# Fitting a minibinder to a colicin D immunity domain

Phenylalanines and isoleucines lie side by side with acidic residues on this target's surface. A binder has to cover the greasy groups without stranding the charged ones, which give up water reluctantly. The target is a colicin D immunity protein domain-containing protein from Nocardiaceae, possibly just one domain of it, and the binder is a 94-residue minibinder that meets it with helices 1 and 3.

Target sequence: MTKHQISVEAMLSQYRELIEAFVQEEISADDFETNFIRIFTNDKSQMPGSEFIILENLFFDVGDYVSDPVLRDSPEDLSGEQLRERAAVTYSKLFGLE

Starting binder: MEEEEEEEERKEEREEAKEKRRRAIQRYLDMLLNILDELEEAAPHNPEKLEEIEDLEELIEEAKARGGDKKEMRFLRRQVFEVYFEVKERKEEE

Modelled complex:
Amino acid sequence: MTKHQISVEAMLSQYRELIEAFVQEEISADDFETNFIRIFTNDKSQMPGSEFIILENLFFDVGDYVSDPVLRDSPEDLSGEQLRERAAVTYSKLFGLE
Amino acid sequence: MEEEEEEEERKEEREEAKEKRRRAIQRYLDMLLNILDELEEAAPHNPEKLEEIEDLEELIEEAKARGGDKKEMRFLRRQVFEVYFEVKERKEEE
Repeated sequence: MTKHQISVEAMLSQYRELIEAFVQEEISADDFETNFIRIFTNDKSQMPGSEFIILENLFFDVGDYVSDPVLRDSPEDLSGEQLRERAAVTYSKLFGLE
Repeated sequence: MEEEEEEEERKEEREEAKEKRRRAIQRYLDMLLNILDELEEAAPHNPEKLEEIEDLEELIEEAKARGGDKKEMRFLRRQVFEVYFEVKERKEEE
């Protein structure tokens, strides 16, 4: 295993439990949003590469999440269930061969 | 009267949601700036790279002022990552 791969795995370890908990409905979309943004924007172990880009895409999906359906005023806005679907795809891409 | 209070409350909630998105975008762009600051420390004797880093910092600050959009943010991140690998690769060879 290369130094790069070890560093990528260290980065990913910060997200695995959070994303898994959300996909499995153990935490709410609001809780996931808060925690994911906090980790992603303060992550000092970030490793440039395709794994980061996969996390970045989920970060942008989190940015599109709107908790209250009355507040959704754009076709790009995501419901909590749509965000969970995006998180499940992310989990599969990062951890699904495990 | 209750309808007016509910409508006003919904307007306040819309503004709070927009502000939350703006703050998250600002934090993301600040994260890119922090990466560039680290790279400046790692490449003190490479004026070409320092100039490239400074140009990227200016572009990121301009994106922050505009509120950022996804396409621009992906572009800036790609540029930051290219500099990151160039600096780290050279440092490992030394």

All structures and outcomes here are computed, not measured. Each round makes swaps in the binder and compares the result with the current lead, the best design so far, which changes only when beaten.

## The aromatic patch and its rim

Round 1. Think of F81V as a large predicted downgrade to binding. The binder's F81, on helix 3, rests against target P48 and F52, and with valine there is no reliable model of the complex. A short, branched side chain probably cannot cover the surface that the ring does.

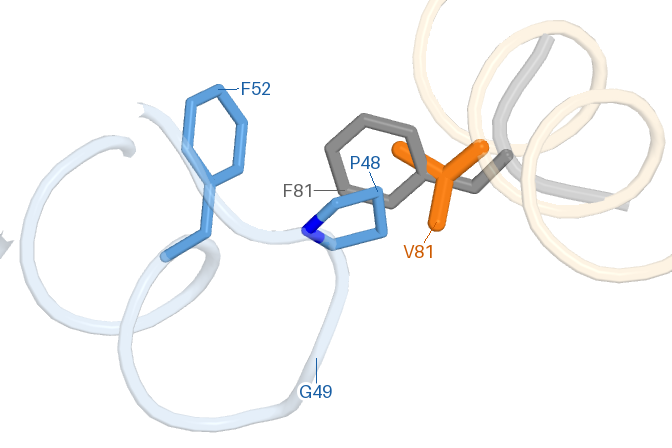
F81V overlaid on the earlier design's pose near target P48, G49 and F52, with the old side chain gray, the new one orange and target residues blue. Here and below, any dashes link polar atoms that lie close in one sampled model; only those that persist from model to model count as bonds in the text.

Round 2 brings K20F+Y28L+F85Y, and the binder's modelled hold on the target is far looser. In the current lead, K20 forms a salt bridge with target E33, Y28 lies against target F40, E56 and F59 while hydrogen bonding to E56, and F85 touches target P48. The variant finds no convincing placement, and the blame cannot be divided among the swaps.

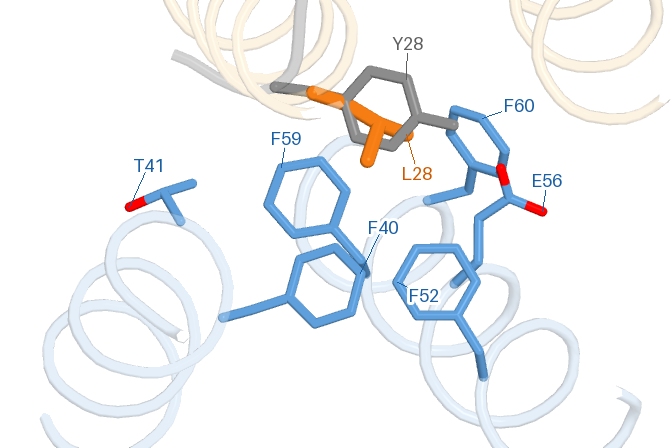
Y28L among target F40, T41, F52, E56, F59 and F60.

Round 3. For R14Y, the model returns essentially unaltered binding. Tyrosine leans on target L71 as arginine does, and binder R21 picks up a hydrogen bond to the backbone of target Y65. This helix 1 position seems not to need its charge.

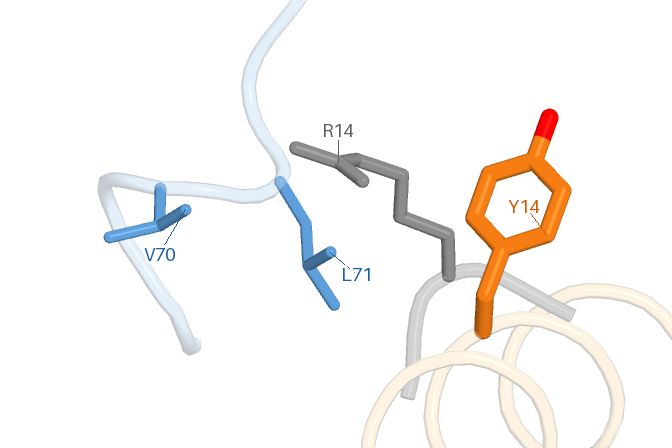
R14Y beside target V70 and L71.

In round 4, the M31I variant is predicted to bind about as well as the current lead. Isoleucine keeps methionine's contacts with target F40, Q46 and F52, so either nonpolar shape appears to fit. Elsewhere, gains such as binder I35 reaching target P48 accompany losses such as the K20 salt bridge.

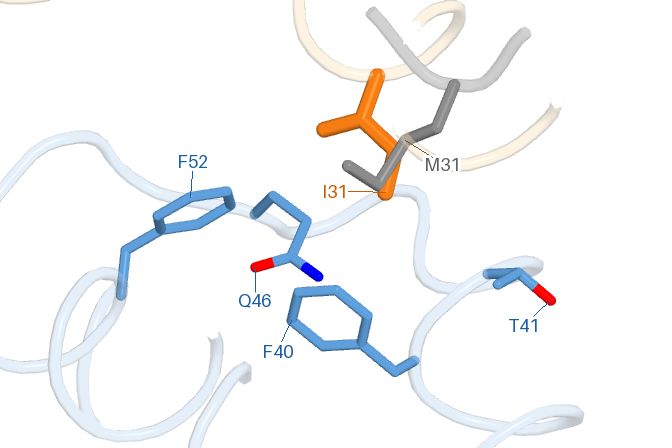
M31I with target F40, T41, Q46 and F52.

## Around target E56 and the neighboring helices

Round 5. Following E13Q+R14S+R77Q, predicted affinity falls steeply. The binder's R77 lies along target F52 and I53 and forms a salt bridge with E56, whereas glutamine keeps only a plain contact with E56. Arginine's long stem and charged tip suit such mixed terrain, making its loss a plausible cause. However, Q13 and S14 also all but let go of target L71.

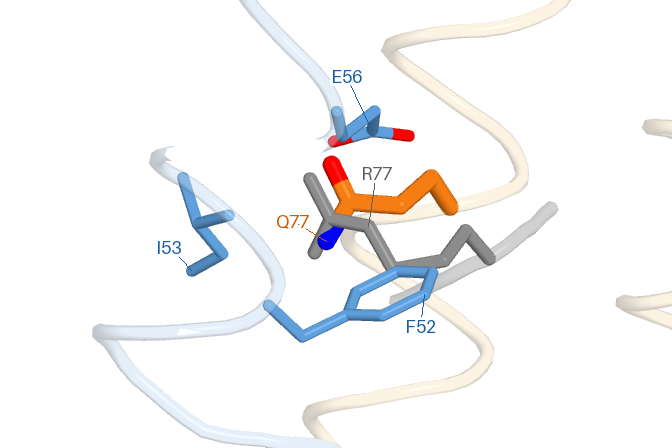
R77Q next to target F52, I53 and E56.

Round 6. Think of K20T+R27L as neutral for predicted binding. Threonine only grazes target E33, giving up lysine's salt bridge, while leucine takes over arginine's contact with target T41. Binder E13 also ceases to crowd the like charge of target D68. The salt bridge looks dispensable, at least in this combination.

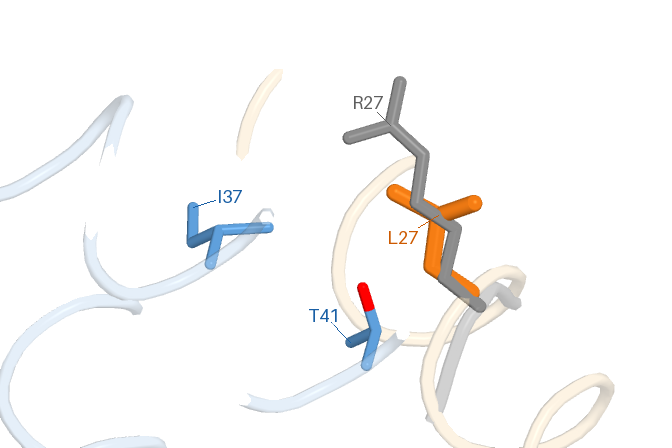
R27L near target I37 and T41.

Round 7 makes the change Y28K+Y84M+F85Y, and the predicted hold is much weaker. No dependable complex emerges to replace the contacts of binder Y28 in the aromatic patch or of Y84 and F85 on target P48. Burying lysine's charge among phenylalanines could be costly, but F85Y is shared with round 2 and is also a suspect.

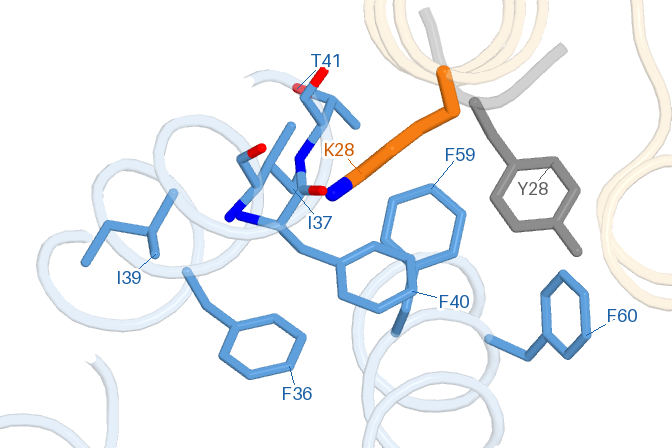
Y28K overlaid on the earlier design's pose, with target F36, I37, I39, F40, T41, F59 and F60.

Round 8. Modelled binding with Y28V alone is about the same. Valine loses target F40 and the hydrogen bond to E56, but contacts E56, F59 and F60. Binder K20 finds the target backbone at V62 and Y65, while R21 loses its bond to G63. Tyrosine is evidently replaceable, which cautions against blaming round 2 on the missing ring alone.

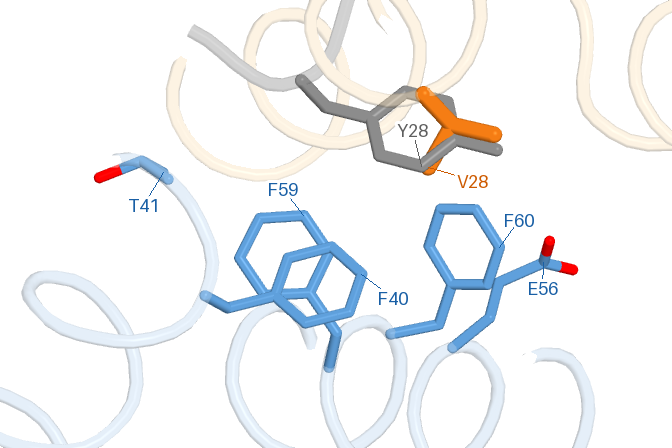
Y28V among target F40, T41, E56, F59 and F60.

In round 9, the A24N+R74N variant is expected to bind less avidly than the current lead. The binder's A24 touches target I37 and F59, but asparagine keeps only I37. On helix 3, R74 offers a salt bridge to target E56, a hydrogen bond to N57 and contact with F60, while N74 scarcely reaches E56. Either a polar amide on a greasy spot or the lost arginine could account for the drop.

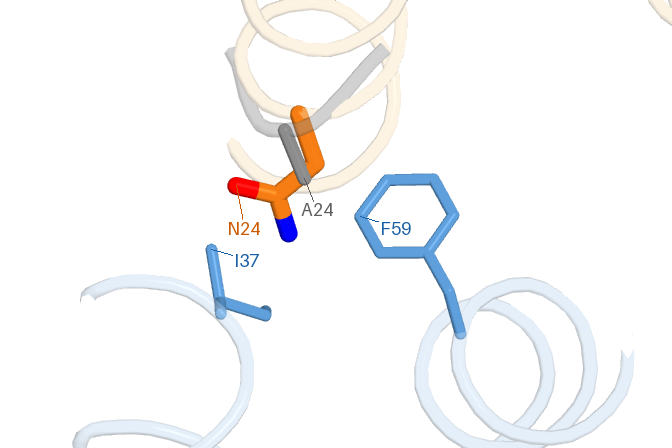
A24N beside target I37 and F59.

## Exposed backbone and the loop around target P48

Round 10. With R21K, computed affinity increases. On helix 1, arginine hydrogen bonds to the backbone of target G63 and pairs with D77. Lysine gives up that salt bridge but bonds to the backbone of both G63 and Y65, perhaps because its compact ammonium tip fits well between carbonyls. This variant becomes the current lead.

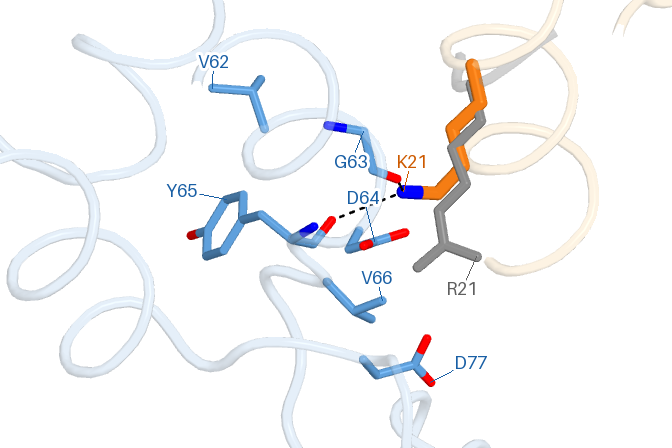
R21K with target V62, G63, D64, Y65, V66 and D77.

Round 11. Think of Y84D+F85L as making no real difference to predicted binding. Both new side chains still touch target P48, although position 85 loses G49 and a few contacts fade on helix 1, including K21's bond to target Y65. Unlike F81 in round 1, these rings at the end of helix 3 seem expendable.

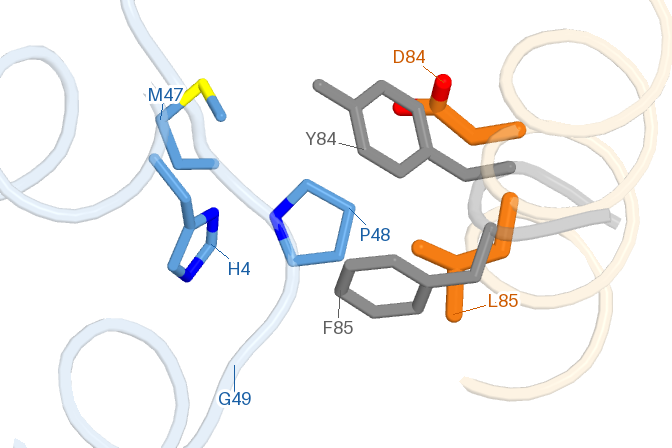
Y84D+F85L near target H4, M47, P48 and G49.

Round 12 introduces K21R+N34G+I35H, and the modelled hold tightens. Position 21 returns to arginine and its partners, target G63 and D77. Glycine drops N34's hydrogen bond to target D43, while histidine lies against target Q46 and hydrogen bonds to it, where I35 has no lasting contact.

This becomes the current lead. It differs from the start only by N34G+I35H, so that pair earns the credit. Histidine's polar ring is a natural partner for a glutamine amide, though neither swap is tested alone.

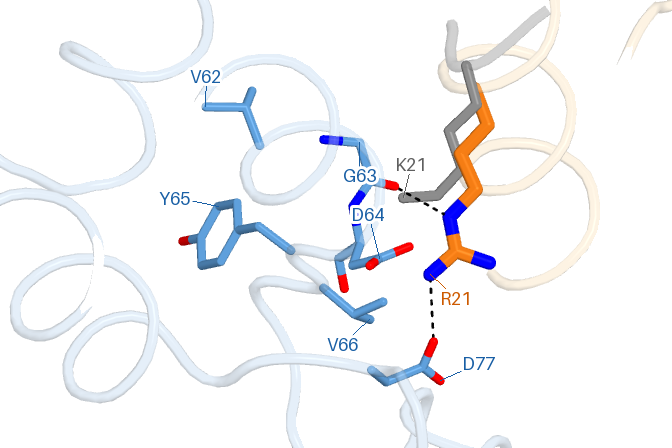
K21R with target V62, G63, D64, Y65, V66 and D77.

Round 13. For E13D+Y28R+R77K, the model predicts severely impaired binding. It cannot settle on a complex, so nothing shows what becomes of E13's contact with target L71, Y28's seat among the phenylalanines or R77's salt bridge to target E56. A charge at 28 echoes round 7, and replacing R77 echoes round 5, so either could be responsible.

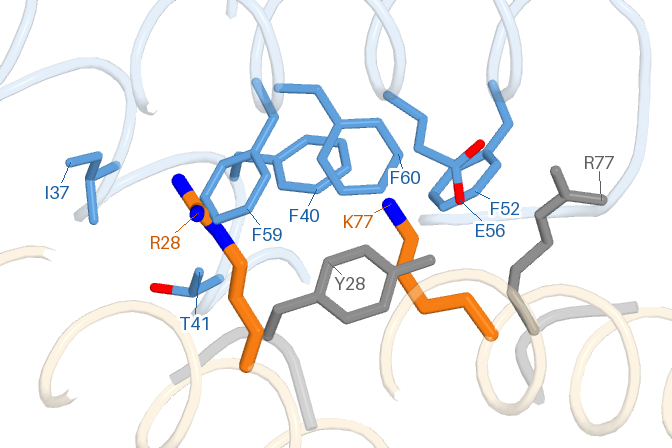
Y28R+R77K overlaid on the earlier design's pose, with target I37, F40, T41, F52, E56, F59 and F60.

## The outer edges of the interface

In round 14, the R10I variant is likely to bind about as well as the current lead, according to the model. Isoleucine meets target V70 just as arginine does, and binder R14 adds a hydrogen bond to the backbone of target L71. A greasier side chain seems to buy little this far out on helix 1.

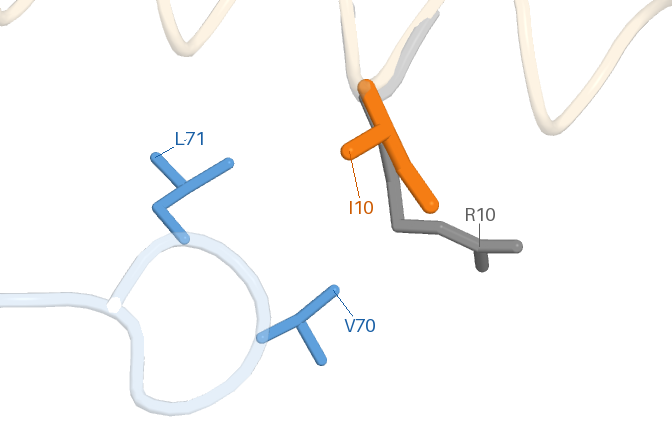
R10I beside target V70 and L71.

Round 15. Following F81W+F85D, predicted affinity rises. Tryptophan keeps phenylalanine's contacts with target M47, P48 and F52 and extends to Q46. Aspartate at 85 hardly touches P48, and binder R77 slips off target I53. The broader ring is the likelier source of the gain, consistent with valine's poor showing in round 1, but the swaps are not separated. Both carry forward into the current lead.

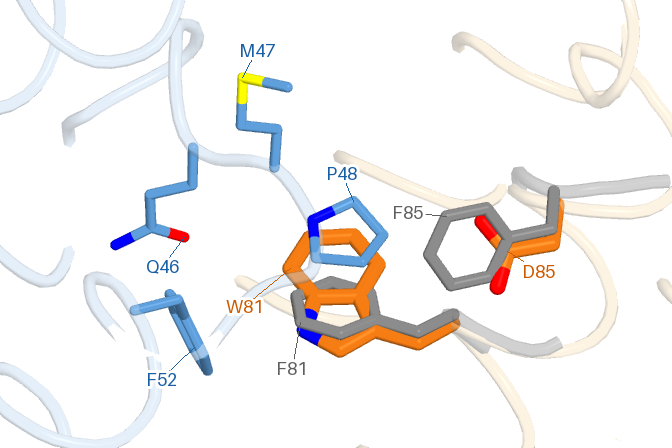
F81W+F85D with target Q46, M47, P48 and F52.

## The middle of helix 1

Round 16. Think of E13G+A24I+Y28F as an even trade for predicted binding. Isoleucine reaches target I37, F59 and G63, where alanine now only brushes I37 and F59. Phenylalanine keeps tyrosine's packing but cannot hydrogen bond to target E56. Glycine removes the like charge near target D68, along with most contact with L71. These gains and losses may cancel.

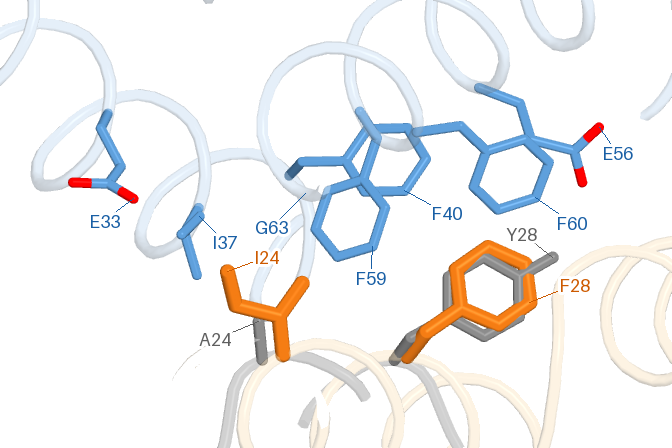
A24I+Y28F among target E33, I37, F40, E56, F59, F60 and G63.

Round 17 makes the change A24I+I25Y+Y28F, and the computed hold is neither tighter nor looser. I24 and F28 sit as in round 16, and tyrosine at 25 reaches target F60, where isoleucine has no steady partner. The contacts do not explain why this extra coverage brings no benefit.

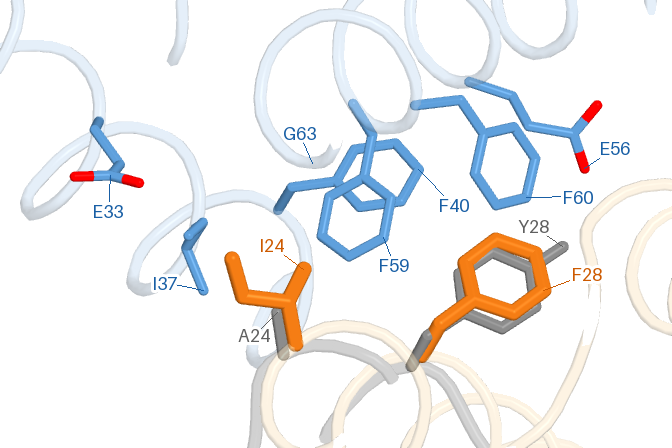
A24I+Y28F with target E33, I37, F40, E56, F59, F60 and G63.

## What this target wants

The best design is the one from round 15, carrying N34G+I35H+F81W+F85D relative to the start. Its interface is modelled with confidence, and its predicted binding is far better than the starting binder's.

Final binder: MEEEEEEEERKEEREEAKEKRRRAIQRYLDMLLGHLDELEEAAPHNPEKLEEIEDLEELIEEAKARGGDKKEMRFLRRQVWEVYDEVKERKEEE

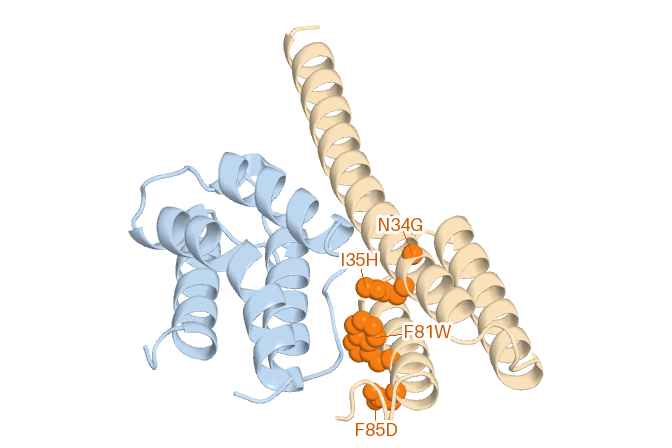
The whole final complex, with the target pale blue, the binder pale orange and side chains that differ from the start as orange spheres.

The predictions favor a large aromatic at binder position 81, covering target P48 and F52, and a hydrogen-bonding side chain at 35 facing target Q46, here histidine alongside G34. Positions 28 and 31 cover the patch around target F40 and suit uncharged, largely nonpolar residues: tyrosine, phenylalanine or valine at 28, and methionine or isoleucine at 31.

On helix 3, the predictions support keeping R77 against target E56 and R74 against target F60, although both are replaced only alongside other swaps. Binder K70 and M73 also cover F60 but are untested. At 21, lysine reaching the target backbone beats arginine in the starting design, and it remains untried with the later gains.

Positions 10, 14, 20, 27, 84 and 85 each accept some substitution with little predicted cost. The clearest thing to avoid is shrinking position 81 to valine. A positive charge at 28, asparagine at 24 and tyrosine at 85 also deserve caution, since they appear only in combinations predicted to bind more weakly.